# Substitutions in a minibinder against an iron ABC transporter

The binder covered a surface of loops, strands and parts of helices on an iron ABC transporter protein from Alphaproteobacteria, where charged side chains lay among aromatic and aliphatic ones. All structures and changes in binding described here were computed, not measured.

Target sequence: MRRLLLLPLLTILLGAAPPPPAAPRRIVSLNLCADQYLLALADRGQIAALTNFARDPQMSAVAAAARSVPITRGGAEEVLALRPDLVIATPGRRRETMAQLRGRSIATLDLVPAESYAEIRAQVRMVAAAVGHPERGTALIARMDAALARIPRDAGHRATAAYYQRRGYLTGTGTLVDDLMHRVGLTNLAARLGKPALARVGLEEMARARPDYLIVETATDQVTDQGIELLHHPLLGTIPRLKLPEAWTVCGGPAYVLAADSLARQLRRRGR

Starting binder, 68 residues: MDVKDLEDLFDEAVEKANKNGKDESVYNMMRFFSLMDSSDFDDKDDDKDKRYIERLIFKLYEFFFQFE

Computed backbone of the complex, before any changes:
């Protein structure tokens, strides 16, 4: 009799783990990059609002999905009226709004821009846990990993590429676009030029550097202002172009897979 | 402030950060930009200019975190 009573009591003590925290019911995003994660990982009923750019196809890879979700501009009065129990934000942005949330003990989660696929995977896990669906994070990572594994890592054949932007800005090493280049077998011209993570490179210097490819944003295909005119100059006219929607490179998340697949397809057409 | 003034400040911030790294003046400039959005600009600007302003501020933020 004494041995049987001790076994059930010991089992009860070992099984008495604290209950998990309740999943948030009213999530507000003040972070454009978080909009992608929330739409992939949260229930629609959990999302009180996304950023006001979530519906803009030039800034958001999830603009179509975001049409069914409310948006906010992120002012303190507007956000508090939504009665959030979780706000996902950017460190140092919206300081008045964030101070008022902290004064009311509303939970917050900060996301910094992801600079690699490894950081994207970490952010998927973090947001999935924060919204109360960690299994969805695991499943999304598995799908993204599998999709990337099907993309040839040597599609670029170690050719040199330059991500060249409005007003002559060149994206350097330690950035998401640099990580993306290496993923598809490209090398970054900015590294060979000794340029930092972001630098202006004049038209003549770019033309002399002679990258094998320019990577350009599709929004710059038409000359609509002086900042774009540089990208259309005849001195660059013999350099082949790879094109990406800006929305796929602004933030990490699942759009990284779209960008890698698109670059690899474009490189395959030119190499063959 | 107008879009040209923001572009000039952006260019200055990038140039100073690339030259000096974690200089206090660079961090103060970046803190100043972190408080801005398109609503700090003239309401007469069209939606294209407001989108471009938000894009510049976002890139400045992304660049700033390279110096963490």
């Amino acid at each position: 009799m004494r041995r049987l009573l001790l076994l059930p009591l010991l089992t009860i003590l070992l099984g008495a783990a604290p209950p998990p925290p309740a999943a948030p019911r009213r999530i507000v995003s003040l972070n454009l990059c978080a909009d992608q994660y929330l739409l992939a990982l949260a229930d629609r009923g959990q999302i009180a609002a996304l950023t006001n750019f979530a519906r803009d196809p030039q800034m958001s890879a999830v603009a179509a999905a975001a049409r069914s979700v409310p948006i906010t501009r992120g002012g303190a009065e507007e956000v508090l009226a939504l009665r959030p129990d979780l706000v996902i934000a950017t460190p140092g942005r919206r300081r008045e709004t964030m101070a008022q949330l902290r004064g009311r003990s509303i939970a917050t989660l900060d996301l910094v821009p992801a600079e690699s696929y490894a950081e994207i995977r970490a952010q998927v896990r973090m947001v999935a846990a924060a919204v109360g669906h960690p299994e969805r994070g695991t499943a999304l990572i598995a799908r993204m990993d599998a999709a990337l594994a099907r993309i040839p890592r040597d599609a670029g054949h170690r050719a040199t590429a330059a991500y060249y932007q409005r007003r002559g800005y060149l994206t350097g090493t330690g950035t998401l676009v640099d990580d993306l280049m290496h993923r598809v077998g490209l090398t970054n011209l900015a590294a060979r030029l000794g340029k930092p993570a972001l630098a202006r490179v004049g038209l003549e210097e770019m033309a002399r550097a002679r990258p094998d490819y320019l990577i350009v944003e599709t929004a710059t295909d038409q000359v609509t202002d002086q900042g774009i005119e540089l990208l259309h100059h005849p001195l660059l006219g013999t350099i082949p172009r790879l094109k990406l929607p800006e929305a796929w490179t602004v933030c990490g998340g699942p759009a990284y897979v779209l960008a890698a697949d698109s670059l690899a397809r474009q490189l395959r057409r030119r190499g063959r | 402030m107008d879009v040209k003034d923001l572009e000039d400040l952006f260019d200055e911030a990038v140039e100073k950060a690339n030259k000096n790294g974690k200089d206090e003046s660079v961090y103060n400039m970046m803190r100043f930009f972190s408080l801005m959005d398109s609503s700090d600009f003239d309401d007469k600007d069209d939606d294209k200019d407001k989108r471009y302003i938000e894009r510049l501020i976002f890139k400045l933020y992304e660049f700033f975190f390279q110096f963490e």

The binder met the target through its helices 1, 2 and 4. Each design was made by substitution in the best binder so far, called the parent, and was compared with it.

## Asp11→Gln/Ser34→Trp

Binder Asp11, in helix 1, formed salt bridges with target Arg167 and Arg200 and a hydrogen bond to Tyr169. Binder Ser34, in helix 2, hydrogen-bonded to the backbone of target Gly92. With both substitutions included, the binder was predicted to underperform the parent by a wide margin. No reliable pose emerged. Lost charge pairing or crowding by tryptophan could each have been responsible.

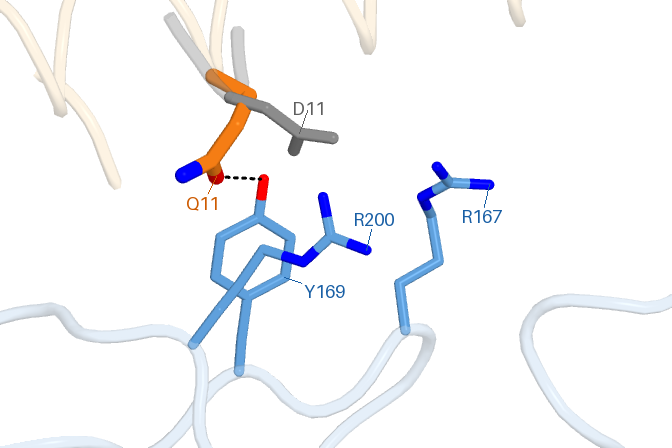
Asp11→Gln, with the old side chain in gray, the new in orange, and target Arg167, Tyr169 and Arg200 in blue. These views use one predicted model apiece and draw its polar contacts as dashes; the text goes by what most predictions agree on, which may be fewer bonds.

## Gln66→Asn

Binder Gln66, in helix 4, hydrogen-bonded to target Glu115 and rested against Ala197. The predicted interface with asparagine was about as good as the parent's, and the parent was retained. Asn66 bonded to target Glu115 through a backbone contact and lay against Gly174, which may have compensated for its shorter reach.

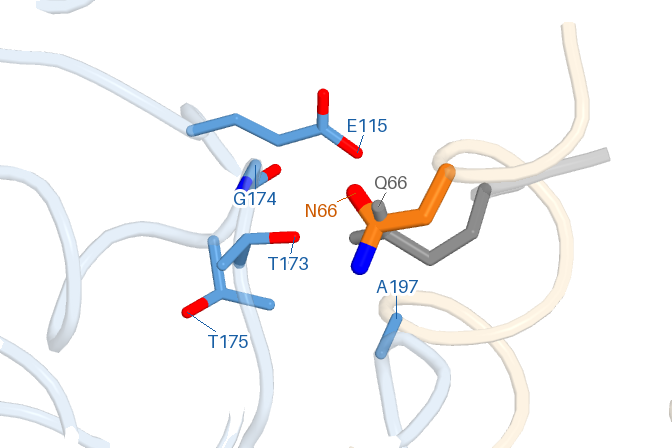
Gln66→Asn beside target Glu115, Gly174 and Ala197.

## Arg55→Asn

Binder Arg55, in helix 4, formed salt bridges with target Glu217 and Glu246 and touched Met59 and Val250. With asparagine, the modelled association seemed to hold, although the substitution was not kept. Asn55 touched only target Met59. New contacts elsewhere, including those of binder Asp37 with target Arg93 and Arg94, possibly offset the lost bridges.

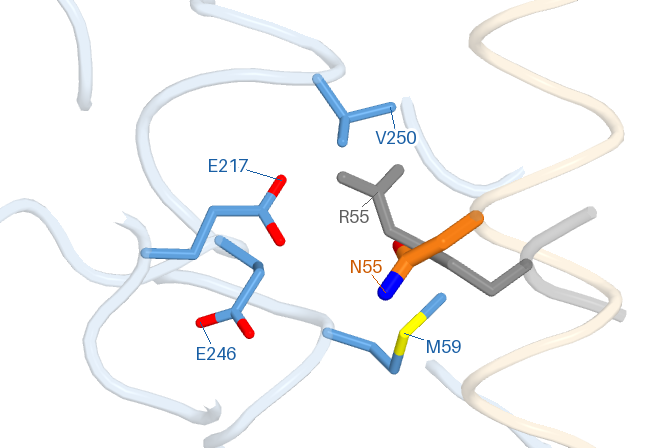
Arg55→Asn with target Met59, Glu217, Glu246 and Val250.

## Phe58→Ala

Binder Phe58, in helix 4, lay against target Cys33, Val250 and Cys251. If tested, the alanine design would be expected to come out level with the parent, which stayed in place. Ala58 only grazed target Val250, while binder Met30 and Phe33 gained contacts with target Arg95 and Arg93, respectively. The ring apparently contributed little that could not be recovered elsewhere.

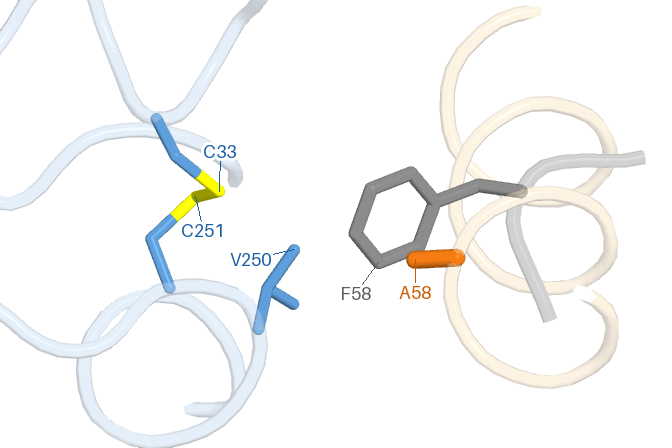
Phe58→Ala near target Cys33, Val250 and Cys251.

## Asp49→Glu/Phe65→Met

In binder helix 4, Asp49 had no persistent target contact, whereas Phe65 touched target Pro91, Val112 and Pro113. The computed verdict was an improved binder, which became the parent. Glu49 remained unengaged, Met65 rested on target Val112, and binder Tyr61 gained contact with target Pro113. Flexible methionine may have suited this loop better than a rigid ring, but neither substitution was examined alone.

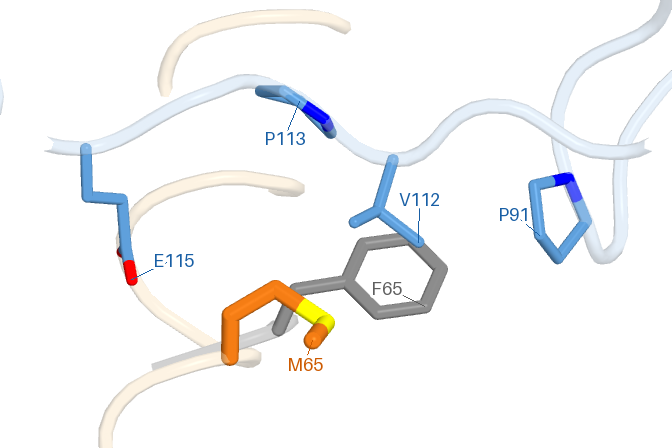
Phe65→Met with target Pro91, Val112, Pro113 and Glu115.

## Glu54→Arg

Binder Glu54, in helix 4, touched target Phe53 and Met59 and formed a salt bridge with Arg93. According to the model, arginine probably impaired recognition of the target, and it was discarded. The pose shifted, and Arg54 paired with target Asp56 while binder Arg51 lost its bridge to that residue. Reversing the charge seemingly sacrificed one ion pair and created competition for another.

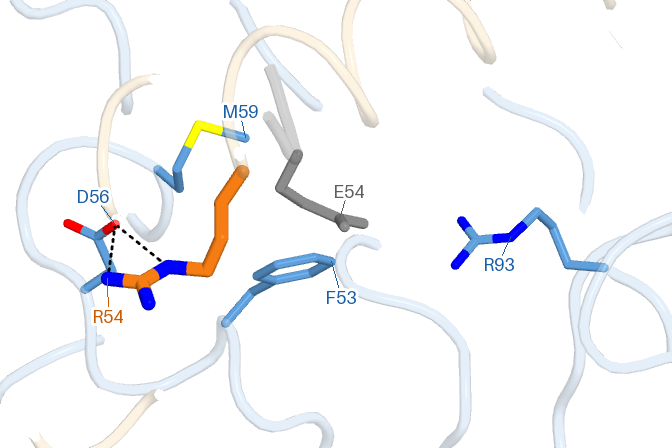
Glu54→Arg among target Phe53, Asp56, Met59 and Arg93.

## Phe10→Ile

Binder Phe10, in helix 1, nestled against target Tyr169 and Leu198. As long as it carried isoleucine here, the binder was predicted to fall far short of the parent. It could not be placed on the target with confidence. Isoleucine is hydrophobic too, so the patch probably depended on the reach and flat face of the ring.

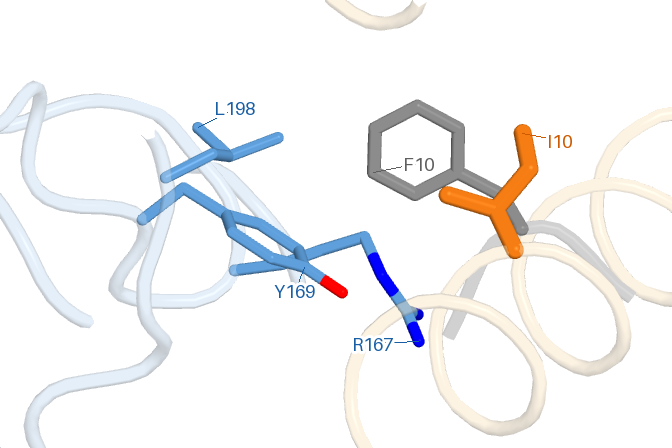
Phe10→Ile with target Arg167, Tyr169 and Leu198.

## Arg55→Tyr

In this parent, binder Arg55 touched target Met59 and formed a salt bridge with Glu246. The modelled interface with tyrosine was likely worse than the parent's. Tyr55 contacted target Met59 and Val250 and hydrogen-bonded to Glu217. Because neutral asparagine had been tolerated earlier, lost charge was an incomplete explanation; the bulky ring or the changed parent may also have mattered.

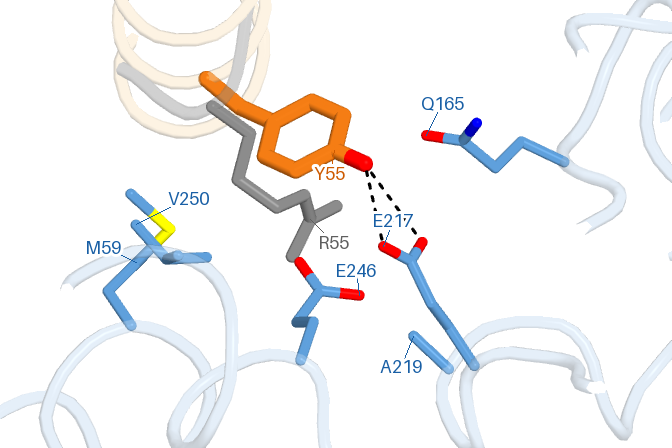
Arg55→Tyr near target Met59, Glu217, Glu246 and Val250.

## Tyr61→Gln

Binder Tyr61, in helix 4, lay against target Thr90, Pro91 and Pro113 and hydrogen-bonded to the Pro91 backbone. With glutamine, the predicted association improved, and the substitution was carried forward. Gln61 merely brushed target Arg93. In a shifted pose, binder Arg55 engaged target Asp56 and Gln58, while binder Arg51 released Asp56. The benefit may have come from reseating the helix once the ring was gone.

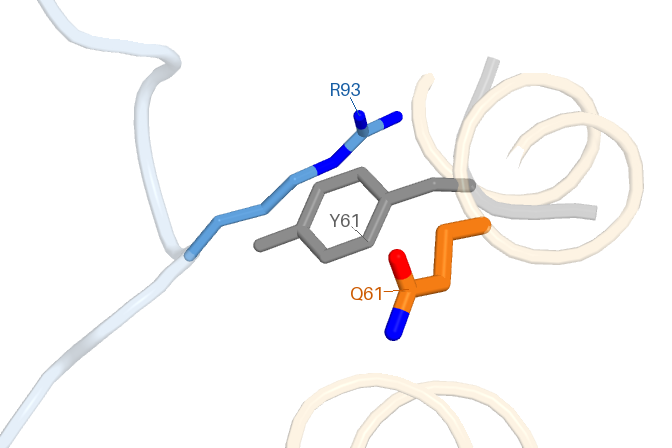
Tyr61→Gln beside target Arg93, with the old binder superposed on the new pose.

## Lys59→Tyr/Phe63→Glu

In binder helix 4, Lys59 formed a salt bridge with target Glu246, and Phe63 covered target Leu198. If tested, this design would be expected to finish far behind the parent. No dependable binding geometry was found. Removing an ion pair and placing a carboxylate beside a leucine were both plausible penalties, but their effects could not be separated.

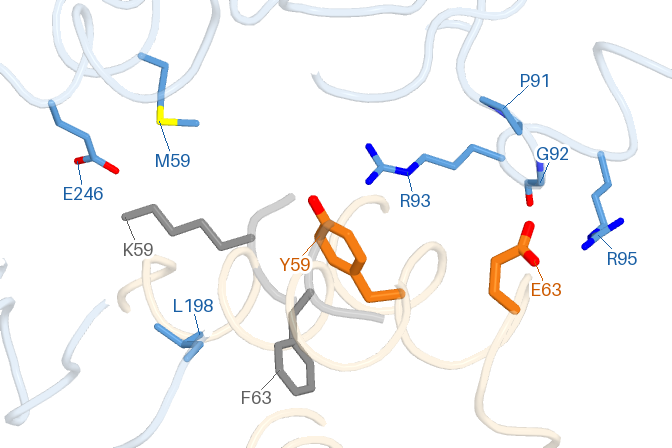
Lys59→Tyr/Phe63→Glu laid onto the earlier design's pose, with target residues including Leu198 and Glu246.

## Ile57→Gln

Binder Ile57, in helix 4, made no lasting contact with the target. The glutamine design was judged a better binder in the prediction and became the parent. Gln57 only skimmed target Thr90 and Arg93, but the pose moved: binder Phe33 settled against target Gly92 and Arg93, and binder Val14 regained target Leu198. Binder Arg55 gave up its polar bonds to target Asp56 and Gln58. A polar side chain may have eased the approach to the arginine-rich loop.

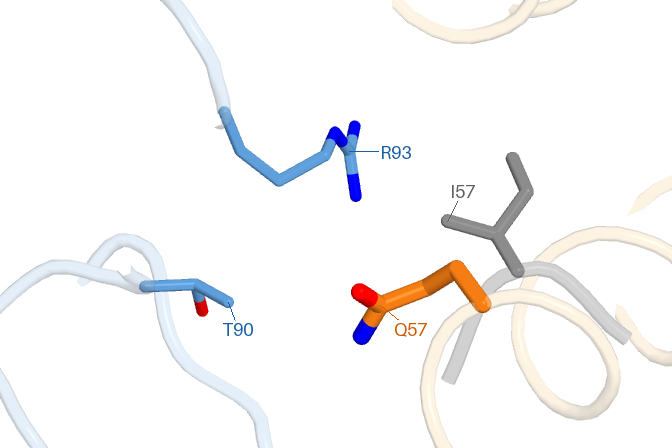
Ile57→Gln near target Thr90 and Arg93, with the old binder superposed on the new pose.

## Met30→Lys/Phe58→His

Binder Met30, in helix 2, lacked a regular target partner, while Phe58 touched target Leu32, Cys33 and Val250. In the model, the pair severely impaired recognition. Lys30 lightly touched target Arg95, and His58 made only glancing contact with the hydrophobic patch. Repulsion between positive charges or the cost of burying a polar ring might have contributed; loss of phenylalanine alone seemed insufficient, given the alanine result.

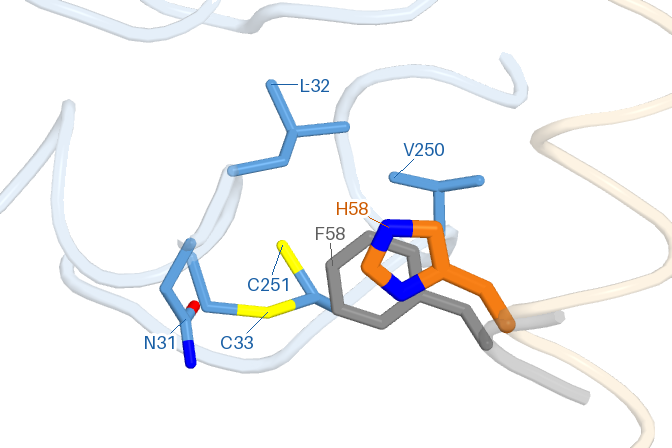
Phe58→His with target Leu32, Cys33, Val250 and Cys251.

## Asp37→Glu/Phe58→His

Binder Asp37, in helix 2, formed a salt bridge with target Arg93 and hydrogen-bonded to the Arg94 backbone; binder Phe58 occupied its hydrophobic patch. With these substitutions present, the binder was expected to underperform the parent. Glu37 bonded to the backbone of target Arg94 and Arg95 but lacked the bridge, and His58 contacted target Pro113 and Val250. The lost ion pair or the polar ring could have caused the decline.

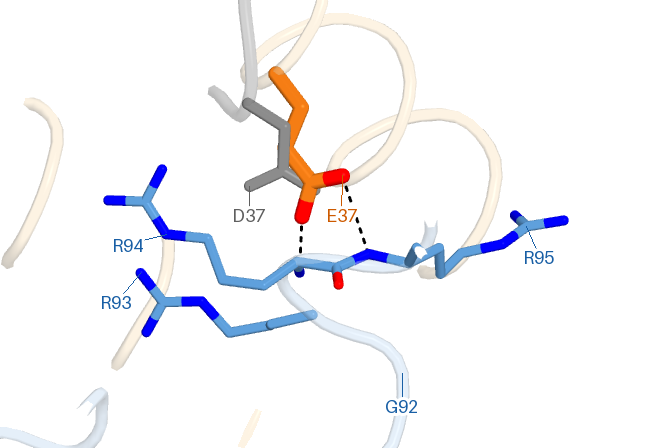
Asp37→Glu beside target Gly92, Arg93, Arg94 and Arg95.

## Asn18→His/Glu54→Ser

Binder Asn18, in helix 1, touched target Pro196 and hydrogen-bonded to the Leu198 backbone; binder Glu54 contacted target Phe53, Met59 and Arg93. The computed interface was much worse than the parent's. His18 preserved both contacts, whereas Ser54 kept only target Phe53. Losing the Arg93 salt bridge was a plausible cause, as with Glu54→Arg, although a cost from histidine could not be excluded.

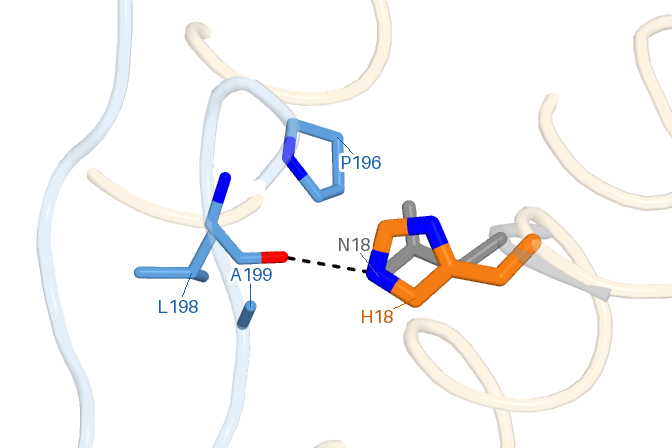
Asn18→His with target Pro196, Leu198 and Ala199.

## Leu60→Val

Binder Leu60, in helix 4, had no consistent contact with the target. With valine, the modelled association seemed to deteriorate. Val60 was likewise unengaged, yet binder Lys59, Glu62 and Phe63 lost contacts with target Glu217, Pro113 and Ala197, respectively. The effect was presumably indirect, since valine is smaller and less favorable in a helix than leucine.

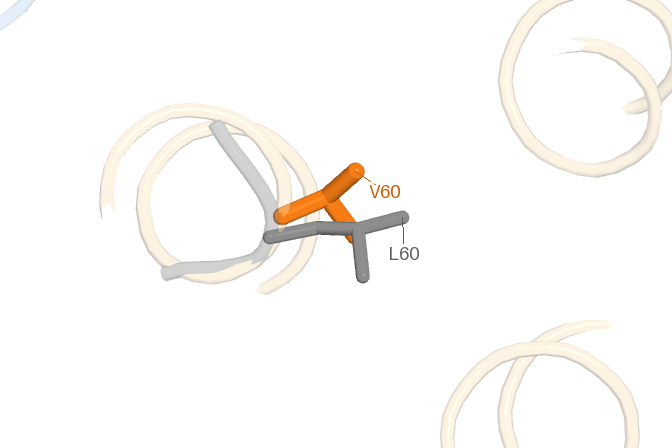
Leu60→Val, with no target residue near enough to be drawn.

## Arg55→Lys

Binder Arg55 lay against target Met59 and Glu246, forming a salt bridge with the latter. If tested, the lysine design would be expected to trail the parent. Lys55 touched both residues but formed no bridge despite its charge. Arginine's longer reach and forked tip may have mattered in this parent, although the starting binder had tolerated their removal.

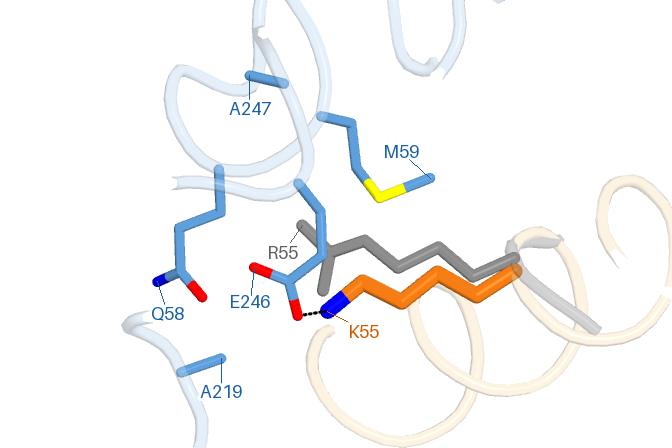
Arg55→Lys near target Gln58, Met59 and Glu246.

## Asp37→Tyr

Binder Asp37 held target Arg93 by a salt bridge and Arg94 by its backbone. The predicted verdict on tyrosine was a greatly impaired binder. Tyr37 touched and hydrogen-bonded to target Arg93 alone, and binder Phe33 and Met36 lost contacts with the same loop. A large neutral ring probably both removed the charge pairing and disturbed the fit of helix 2.

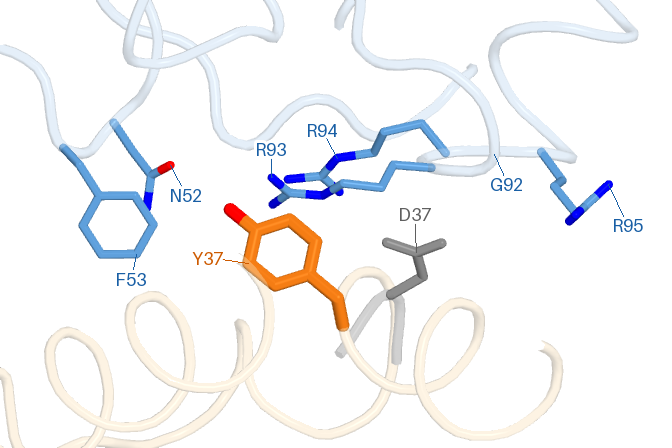
Asp37→Tyr with target Phe53, Gly92, Arg93 and Arg94.

## Asn18→Gln/Arg51→Leu

Binder Asn18 contacted target Pro196 and the Leu198 backbone. Binder Arg51, in helix 4, paired with target Asp56 and touched Gln58 and Met59. Per the model, these substitutions probably weakened recognition sharply. Gln18 lost the backbone hydrogen bond, and Leu51 lay against target Phe53, Asp56 and Met59 without a salt bridge. Either missing polar interaction could have contributed.

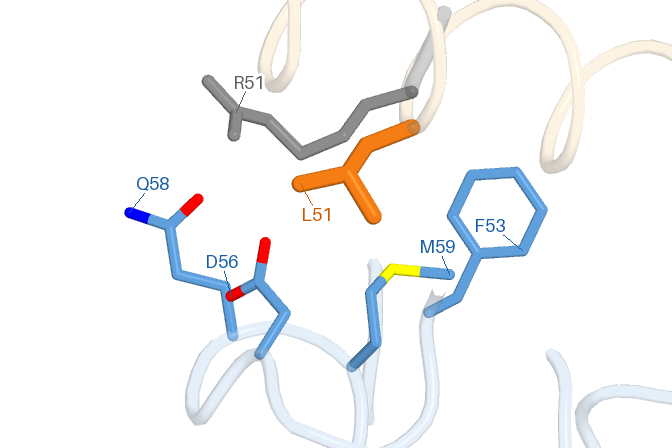
Arg51→Leu among target Phe53, Asp56, Gln58 and Met59.

## Asp49→Glu/Ile57→Gln/Tyr61→Gln/Phe65→Met

The best design overall carried these four substitutions. It was predicted to bind far better than the starting binder, and its interface was modelled with confidence.

Final sequence: MDVKDLEDLFDEAVEKANKNGKDESVYNMMRFFSLMDSSDFDDKDDDKEKRYIERLQFKLQEFFMQFE

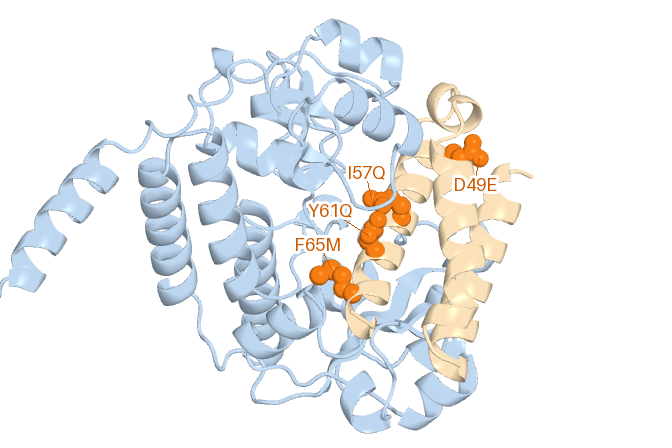
The final complex, with the target in pale blue, the binder in pale orange, and side chains that differ from the start as orange spheres.

## What the predictions favored

On binder helix 1, the predictions favored an aromatic ring at position 10, against target Tyr169 and Leu198. Binder Asp11, paired with target Arg167 and Arg200, and binder Asn18, bonded to the target backbone, also appeared worth keeping, though both were changed only alongside other residues.

Elsewhere they favored complementary charge: binder Asp37 and Glu54 around target Arg93 and, in later parents, binder Arg55 beside target Glu246. Paired substitutions gave less direct support for basic side chains at binder positions 51 and 59 and a hydrophobic one at 63. Binder position 58 tolerated alanine and position 66 asparagine in the starting design.

All predicted gains arose in binder helix 4, from glutamine at 57 and 61 and from Glu49 with Met65. Each replaced a branched or aromatic side chain with a more flexible one, and both glutamines shifted the pose. In the final model, binder Gln61 touched target Thr90 and Pro113 and bonded to the Pro91 backbone, much as tyrosine once had.

Within the binder, the predictions argued against isoleucine at 10, a bulky neutral ring at 37, charge reversal at 54, tyrosine or lysine at 55 and, less certainly, histidine at 58. They also favored leucine over valine at 60, even though neither steadily touched the target.